Interviewer: The target is U6 snRNA phosphodiesterase from Sauria: MSRSALHVLRMFKEQEEQEAPPDESEKHGGRLRTFPHERGNWATHVYMPYVAEEDFQGLLQALLCCARTYVPSLSPLPEFHISLSQVVVLRYHWIAPFVQSLKERLRSVSRFICRADQVKVYTNQTKTRTFLGLEVSSGYSKLSELVSEVDKVMEEFSLATFYKDPSFHLSLAWGLGDLSEALGGQRLQELQETVDGFEDSSSFLRIPGTEVRCKSGNKFFSFPLR

The starting binder is a nanobody: QVQLVESGGGMVQPGGSLRLSCAASGFTFSSYYMSWVRRAPGKGPEWVSTISKDGSASSYADSVKGRFTISRDNAKNTLYLQMNSLKPEDTALYYCARDVSAYPYPIFDHWGQGTQVTVSS

This is the structural model for those sequences.
């Protein structure tokens, strides 16, 4: 069983707290939100959001145009972020204390700017999904500081910490299967040249670290940085 | 209001074939990745396959690769799973699921009631 499939299975096995509306899954039909997030949306992710501006959409379209000549089915992400945690499963009644712990840990972390301009291809562990993204080229140490604070909260709640030696990146688009060869080598260089062509307008390759967000199911929590 | 209704399950001998269908309503079917997930007796859910919005790409769990084929007909709002060379370990309740996330693993917001597939040895 793949590691990504194991994460999905763990999420399916987690029972939500009684506070979530009961669903009709025990009746074997008619349920519309019967699975991992239906009882308070307890799948939990900590990240730094990036709000795309018009100039970034130009870059994205140029990259997709190029990448789709090799992988026609590549889909843009609907929203952008830099992950600061793995997606973890949190019991519903633990959400409030978890959010409070994040708030306390993040209160004194100062704002910063990072830059994400290195085109990379990422796969999940099972190689069933592939992501095209921009790896951070500056700001790694500050992002690592954020992850360290988030990881302390994760450890407090006996949750998985972030990956060792993470590649901080902004995912732009994704596709099914292992697309590493289809997007590698010379093709990756062409994608990098596309990004480099936008480098003279570098402000949209700079990602302001002004807030951290936590999504838990359908709930969102914001933690402004100093 | 989102509804996913699976059908086509049944009993079949090892080596046999079945074709599952999932009728979708209450949402714009062609705007979503769709998946099949199964739950074997006494086990947790297992992801089986995912198909892209226009059907041009798909991926499969190693346990079914080469035997199962996912497809969709966006004009009919229907998802399919063609299952060939069935094995006893394919015995499970099969769910059609709407995939709403671009995470390293599928995340589903809606599932059907499931259709039972039983492969007797």
């Amino acid at each position: 069983m793949s590691r990504s499939a194991l994460h999905v299975l763990r999420m399916f096995k987690e029972q939500e707290e009684q506070e979530a509306p009961p669903d009709e899954s025990e009746k074997h039909g008619g349920r519309l939100r019967t699975f991992p997030h239906e009882r308070g949306n307890w799948a939990t992710h900590v990240y730094m959001p990036y709000v795309a501006e018009e100039d970034f959409q130009g870059l994205l379209q140029a990259l997709l145009c190029c990448a789709r000549t090799y992988v026609p089915s590549l889909s843009p992400l609907p929203e952008f972020h830099i992950s600061l945690s793995q997606v973890v499963v949190l019991r519903y009644h633990w959400i409030a204390p978890f959010v409070q712990s994040l708030k306390e840990r993040l209160r004194s972390v100062s704002r910063f700017i990072c830059r994400a301009d290195q085109v990379k291809v990422y796969t999940n562990q099972t190689k069933t999904r592939t992501f095209l993204g921009l790896e951070v080229s500056s700001g790694y140490s500050k992002l690592s500081e954020l992850v360290s604070e988030v990881d302390k909260v994760m450890e407090e709640f006996s949750l998985a910490t972030f990956y060792k030696d993470p590649s901080f990146h902004l995912s732009l688009a994704w596709g099914l299967g292992d697309l590493s060869e289809a997007l590698g080598g010379q093709r990756l260089q062409e994608l990098q040249e596309t990004v480099d062509g936008f480098e003279d307008s570098s402000s949209f390759l700079r990602i302001p670290g002004t807030e951290v967000r936590c999504k838990s199911g359908n709930k969102f929590f914001s933690f402004p940085l100093r | 209001q989102v509804q996913l209704v699976e059908s086509g399950g049944g009993m079949v001998q090892p080596g046999g074939s079945l074709r599952l269908s999932c009728a979708a309503s209450g949402f714009t079917f062609s705007s979503y990745y769709m998946s099949w997930v199964r739950r074997a007796p006494g086990k947790g859910p297992e992801w089986v396959s995912t198909i892209s919005k226009d059907g041009s790409a798909s991926s499969y769990a190693d346990s079914v690769k080469g035997r199962f084929t996912i497809s969709r007909d966006n004009a009919k709002n229907t998802l399919y799973l063609q299952m060939n060379s069935l094995k006893p370990e394919d015995t499970a309740l099969y769910y059609c699921a709407r995939d709403v996330s671009a995470y390293p693993y599928p995340i589903f917001d809606h599932w059907g009631q499931g259709t039972q597939v039983t492969v007797s040895s």

Designer: Every structure and binding outcome here is computed, and none is measured.

Interviewer: The first change is Tyr105Glu in CDR3, numbering sequentially along each chain. The tyrosine rests against the target's Ser4, Val8, Met11 and Val87. Is this predicted to improve on the start?

Designer: Yes, it improves and becomes the current lead. Glu105 only grazes target Arg129, but the binder shifts, bringing its Ser101 against target Trp174 and its Ile107 against target Val87. That seating may outweigh the contacts it gives up.

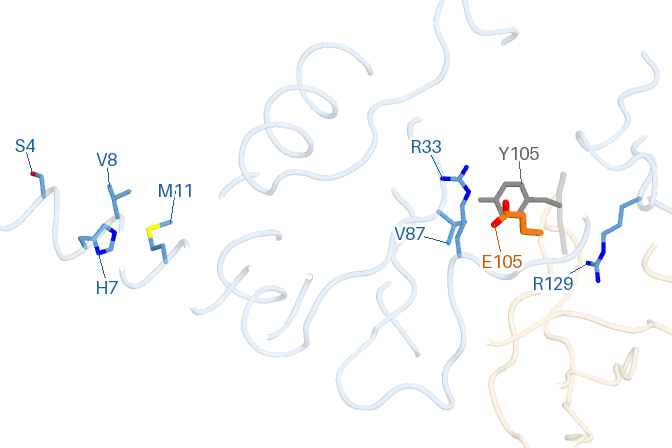
Tyr105Glu, with the old side chain gray, the new one orange, and target residues including Val8, Met11, Val87 and Arg129 blue. The close-ups each come from a single predicted structure, whose polar contacts are dashed; only those that persist from model to model count as bonds in the text.

Interviewer: Lys53 in the binder's CDR2 has no steady target contact. True or false: Lys53Ser lowers predicted binding.

Designer: False; it is predicted to bind about as well. Serine finds no lasting partner either, which probably explains the indifference. The lead keeps lysine.

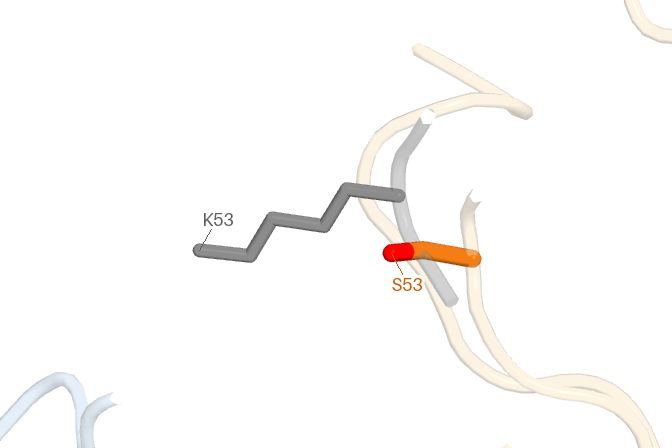
Lys53Ser, with no target residue near enough to draw.

Interviewer: Next door, the binder's Ser52 just brushes target Leu176. What's the verdict on Ser52Trp?

Designer: Unfavorable: far weaker predicted binding. No reliable pose emerges, so there are no new contacts to read. The bulky indole may simply not fit.

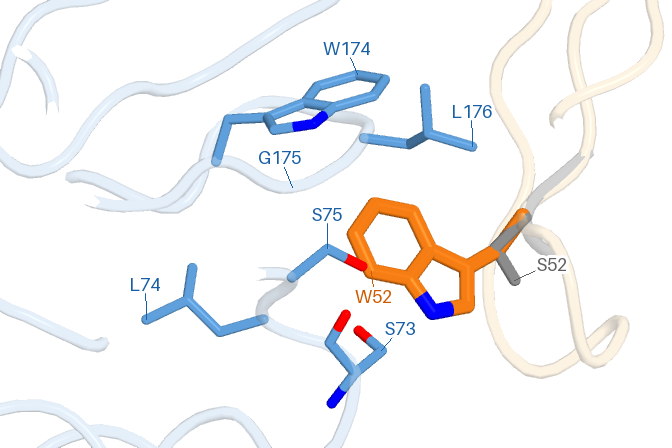
Ser52Trp laid onto the lead's pose, near target Ser73, Ser75, Trp174 and Leu176.

Interviewer: In CDR3, Tyr103 lies against the target's His45 and Val87 and makes a backbone hydrogen bond to its Arg129. Is Tyr103Asn a stronger binder?

Designer: No, it is predicted to be much weaker. The backbone bond survives, but the ring's packing goes, and binder Ala102 and Ile107 leave target Leu77 and Val87, respectively. A short polar amide may sit poorly by this partly nonpolar surface.

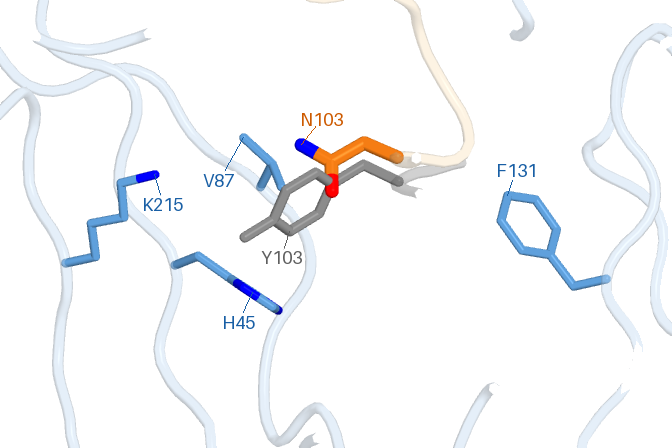
Tyr103Asn beside target His45, Val87, Phe131 and Lys215.

Interviewer: The binder's Phe108, also in CDR3, leans on target Phe35. Is Phe108Ile bad news?

Designer: Yes, predicted binding suffers. Isoleucine scarcely reaches target Phe35 and Pro36. It is still hydrophobic, but a branched side chain probably cannot reproduce the fit between aromatic rings.

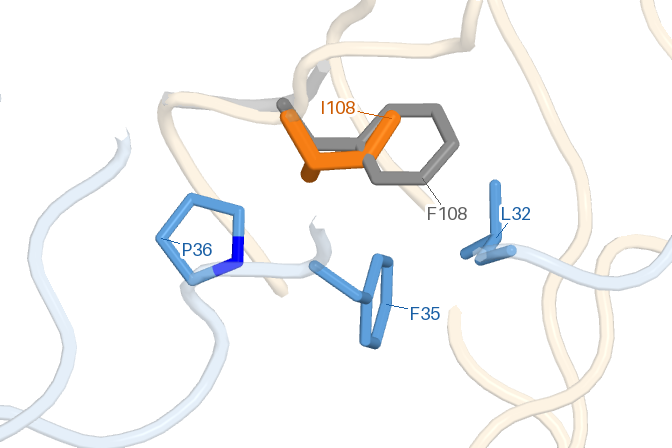
Phe108Ile beside target Leu32, Phe35 and Pro36.

Interviewer: Back at binder Tyr103, against target His45 and Val87, I'd like to know whether Tyr103Gln hurts.

Designer: It does, with weaker computed binding, though the drop is smaller than with asparagine. Glutamine keeps the backbone bond to target Arg129 without replacing the packing. An amide seems unsuitable here at either length.

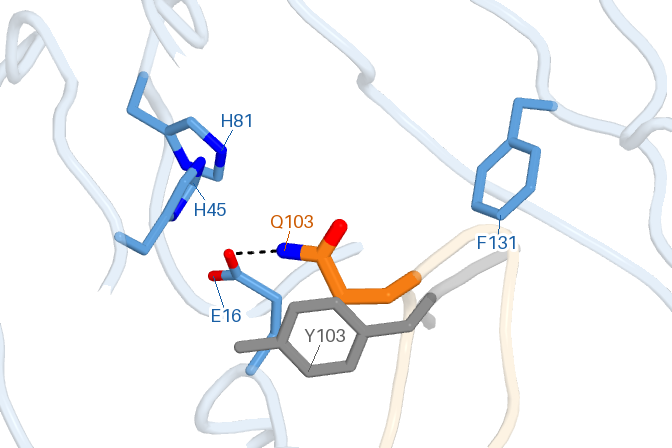
Tyr103Gln, with the old binder laid onto the new pose, near target Glu16, His45, His81 and Phe131.

Interviewer: Phe108Trp enlarges the binder's ring against target Phe35. Is that predicted to improve on the current lead?

Designer: No, it is a step backward. Tryptophan only skims the target from Arg31 to Phe35, and binder Ile107 loses target Val87. With isoleucine also worse, phenylalanine's particular size and shape seem to matter, and it stays.

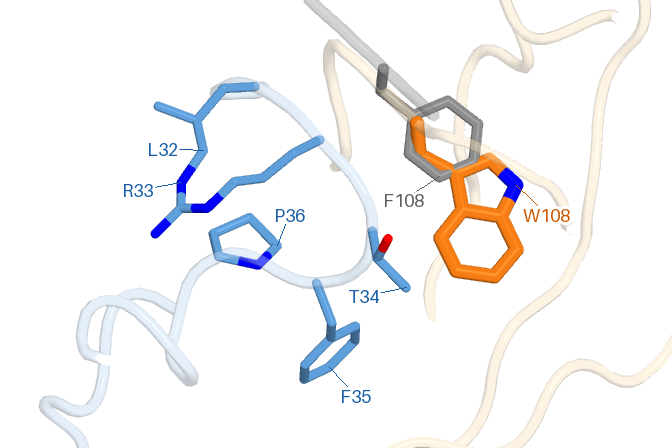
Phe108Trp beside the target stretch from Leu32 to Pro36.

Interviewer: Pro104 in CDR3 sits against target Phe131 and makes a backbone hydrogen bond to target Asn124. True or false: with Pro104Tyr, the binder falls behind the lead.

Designer: True, it is predicted to bind less well. Tyrosine keeps those contacts and adds packing and a hydrogen bond with target His169. However, neighboring binder residues lose their packing against target Trp174, Leu77 and Arg129. Proline's rigidity may hold the loop in a shape worth more than the added contacts.

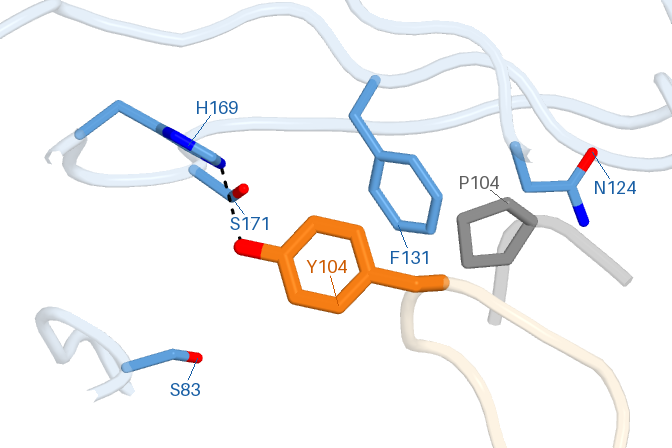
Pro104Tyr, with the old binder laid onto the new pose, near target Asn124, Phe131 and His169.

Interviewer: What's the verdict on Ser52Asn, at the CDR2 serine that brushes target Leu176?

Designer: Favorable: stronger predicted binding, so it joins Glu105 in the current lead. Asparagine lightly touches target Ser73 and Leu176. Binder Ala102 gains packing against target Trp174, while binder Pro106 loses it against target Arg129. A modest enlargement may adjust the seating where tryptophan seems too big, though such faint contacts don't fully explain the gain.

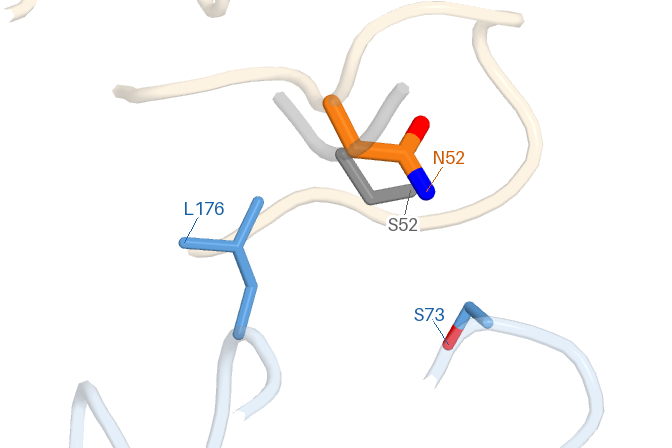
Ser52Asn beside target Ser73 and Leu176.

Interviewer: Val100 in CDR3 hardly reaches target Leu9. Does Val100Leu make a stronger binder?

Designer: No, its modelled binding is about the same. Leucine has no steady contact, although binder Trp111 now meets target Phe35. This side chain probably contributes little, and valine stays.

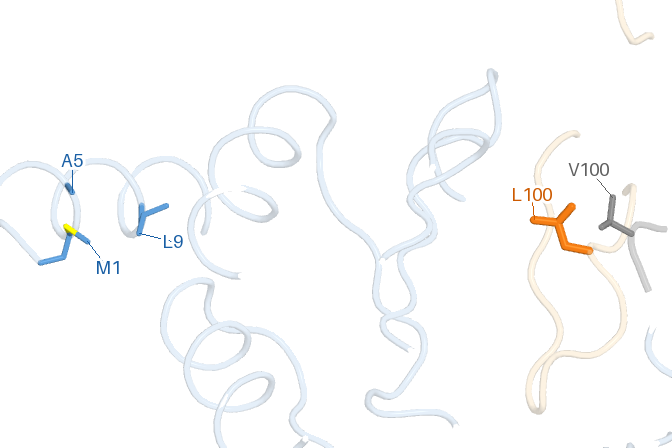
Val100Leu near target Met1, Ala5 and Leu9.

Interviewer: Pro104Lys replaces the binder's proline beside target Phe131 and Asn124. Put bluntly, is that bad news?

Designer: Yes, predicted binding suffers badly. Lysine preserves both the packing and the backbone bond, so those contacts don't explain it. Likely costs are a looser loop and a charge partly shielded from water.

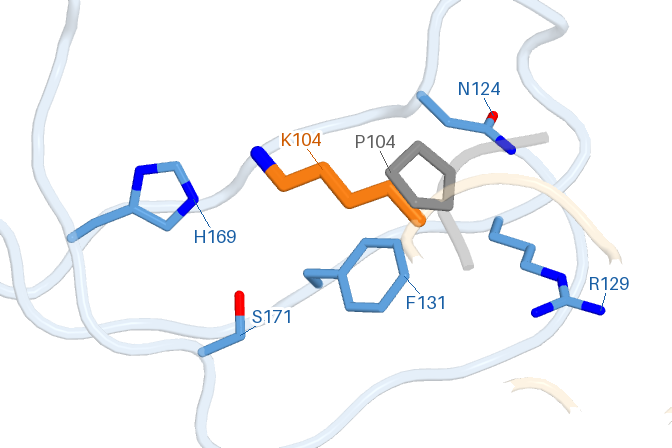
Pro104Lys among target Asn124, Arg129, Phe131 and His169.

Interviewer: At that same proline, with the same partners, I'd also ask whether Pro104Arg does harm.

Designer: It does; computed binding is far weaker. Arginine keeps the backbone bond and lies against target Asn124 and Tyr163, but leaves target Phe131. Tyrosine, lysine and arginine all remove proline's backbone constraint, which is the simplest shared explanation.

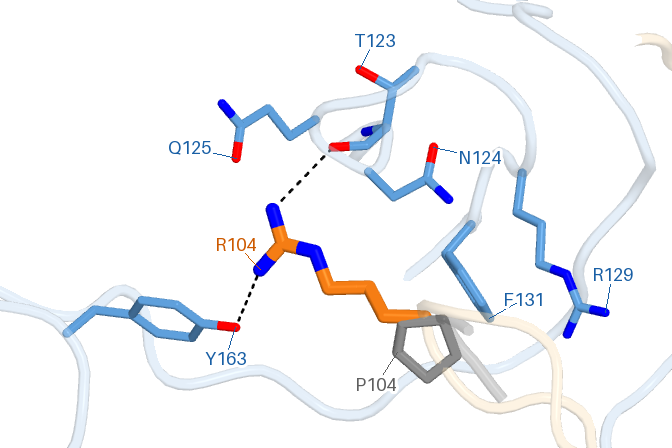
Pro104Arg among target Asn124, Arg129, Phe131 and Tyr163.

Interviewer: Ile51 in CDR2 makes only glancing contact with target Leu176. Is Ile51Trp predicted to be an improvement?

Designer: No, it is a large step backward, with no dependable pose. This position usually points into a nanobody's own core, so tryptophan may distort the loop from underneath.

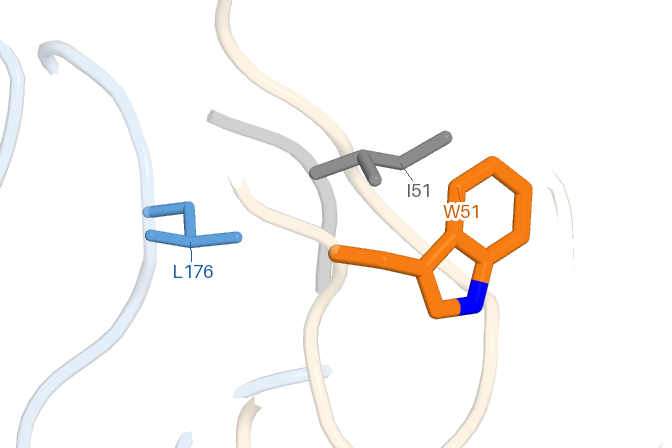
Ile51Trp near target Leu176.

Interviewer: In the current lead, Tyr103 touches target Val87 and keeps its backbone bond to target Arg129. True or false: Tyr103Gly weakens predicted binding.

Designer: False; it is about equal, and the lead retains tyrosine. Glycine keeps the backbone bond, while binder Val37 and Pro45 gain target Phe12, and binder Phe108 gains target Met11. The ring therefore looks dispensable, at least in this lead. Glycine may allow a compensating pose without the cost of placing an amide here.

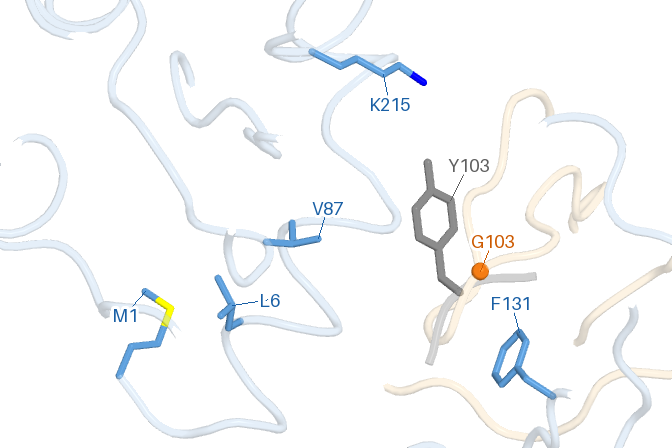
Tyr103Gly near target residues including Val87, Phe131 and Lys215.

Interviewer: Ser58 in CDR2 grazes target Leu176. What's the verdict on Ser58Met?

Designer: Indifferent: no real change in predicted binding, so serine stays. Methionine grazes the same leucine, and binder Tyr95 and Trp111 pick up target Phe35. The longer side chain apparently finds no pocket to fill.

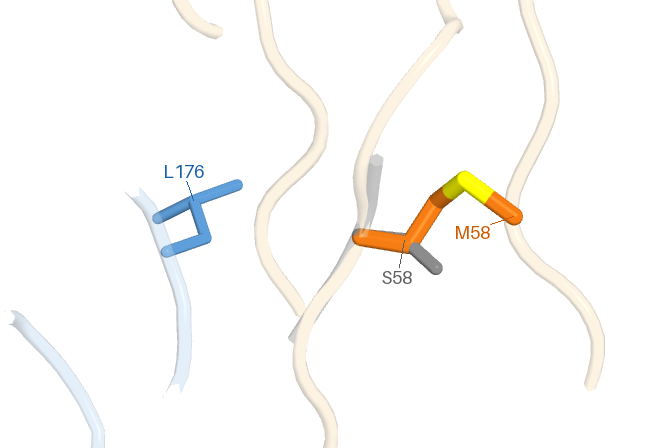
Ser58Met near target Leu176.

Interviewer: Its neighbor Ser59 lightly touches the target's Thr128, Leu176 and Gly177. Is Ser59Tyr a stronger binder?

Designer: No, it is predicted to be far weaker. Tyrosine presses against target Thr128 and Gly177, but binder Ala102 comes off target Trp174. The ring may act as a wedge, gaining local contact at the expense of the overall fit.

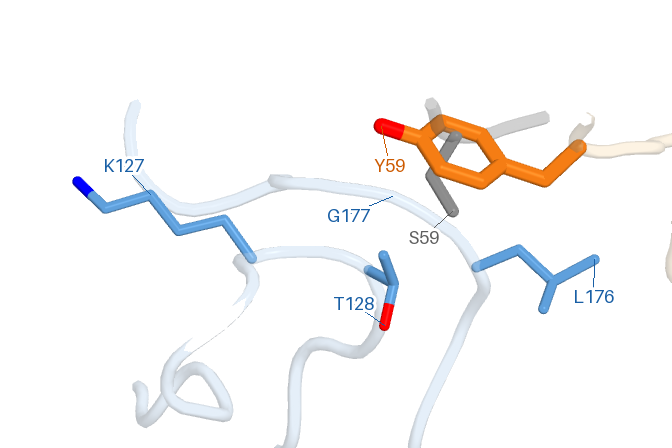
Ser59Tyr beside target Lys127, Thr128, Leu176 and Gly177.

Interviewer: Ser101 in CDR3 rests on target Trp174. Is Ser101Gly bad news?

Designer: No, good news: predicted binding rises, and the change is kept. Glycine only brushes target Arg129 and Trp174, and binder Tyr33 loses its hydrogen bond to target Ser75, so the contacts don't explain the gain. Glycine's backbone freedom may let the loop settle with less strain.

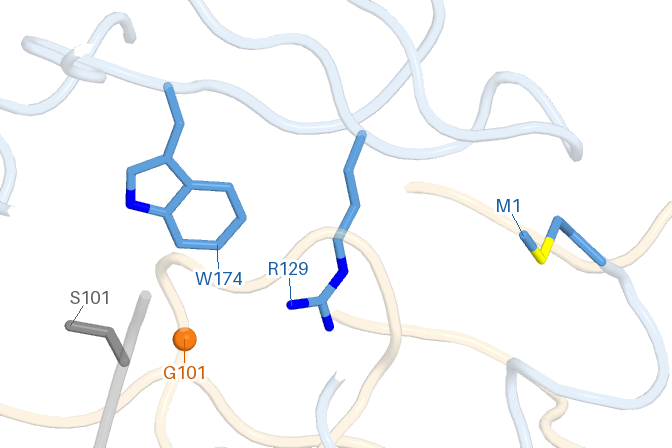
Ser101Gly near target Met1, Arg129 and Trp174.

Interviewer: Which design comes out best overall?

Designer: The one carrying Tyr105Glu, Ser52Asn and Ser101Gly. It is predicted to bind far better than the start, with a confidently modelled interface. Its sequence is: QVQLVESGGGMVQPGGSLRLSCAASGFTFSSYYMSWVRRAPGKGPEWVSTINKDGSASSYADSVKGRFTISRDNAKNTLYLQMNSLKPEDTALYYCARDVGAYPEPIFDHWGQGTQVTVSS

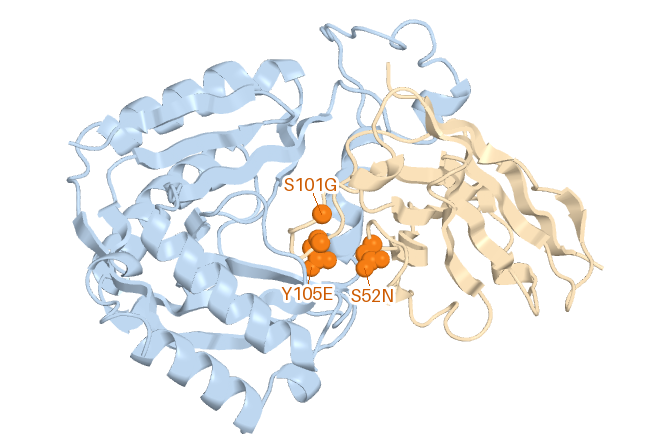
The whole final complex, with the target pale blue, the binder pale orange, and the side chains that differ from the start as orange spheres.

Interviewer: What does this target want from a binder?

Designer: The predictions favor an interface centered on CDR3. The binder's acidic Asp99 forms a salt bridge with target Arg129, its small Ala102 meets target Trp174, and its nonpolar Ile107 meets target Val87. Binder Tyr103 and Pro104 make backbone bonds to target Arg129 and Asn124, with the tyrosine against target His45 and Val87 and the proline against target Phe131.

Around that loop, binder Tyr33 covers target Trp174 and Leu176, with binder Thr50 also on that leucine. In the framework, Trp47 meets target Thr128, while binder Pro45 and Trp111 meet target Phe35. Of all these binder positions, only 103 and 104 are varied, so the other roles rest on the modelled contacts alone.

At the varied binder positions, the predictions favor proline at 104, phenylalanine at 108, glycine at 101, asparagine at 52 and glutamate over tyrosine at 105. Position 103 accepts tyrosine or glycine. They disfavor amides at 103, replacing Pro104, and large aromatics at 51, 52 or 59. Loop shape and seating appear to count for more here than extra contact from a bigger side chain.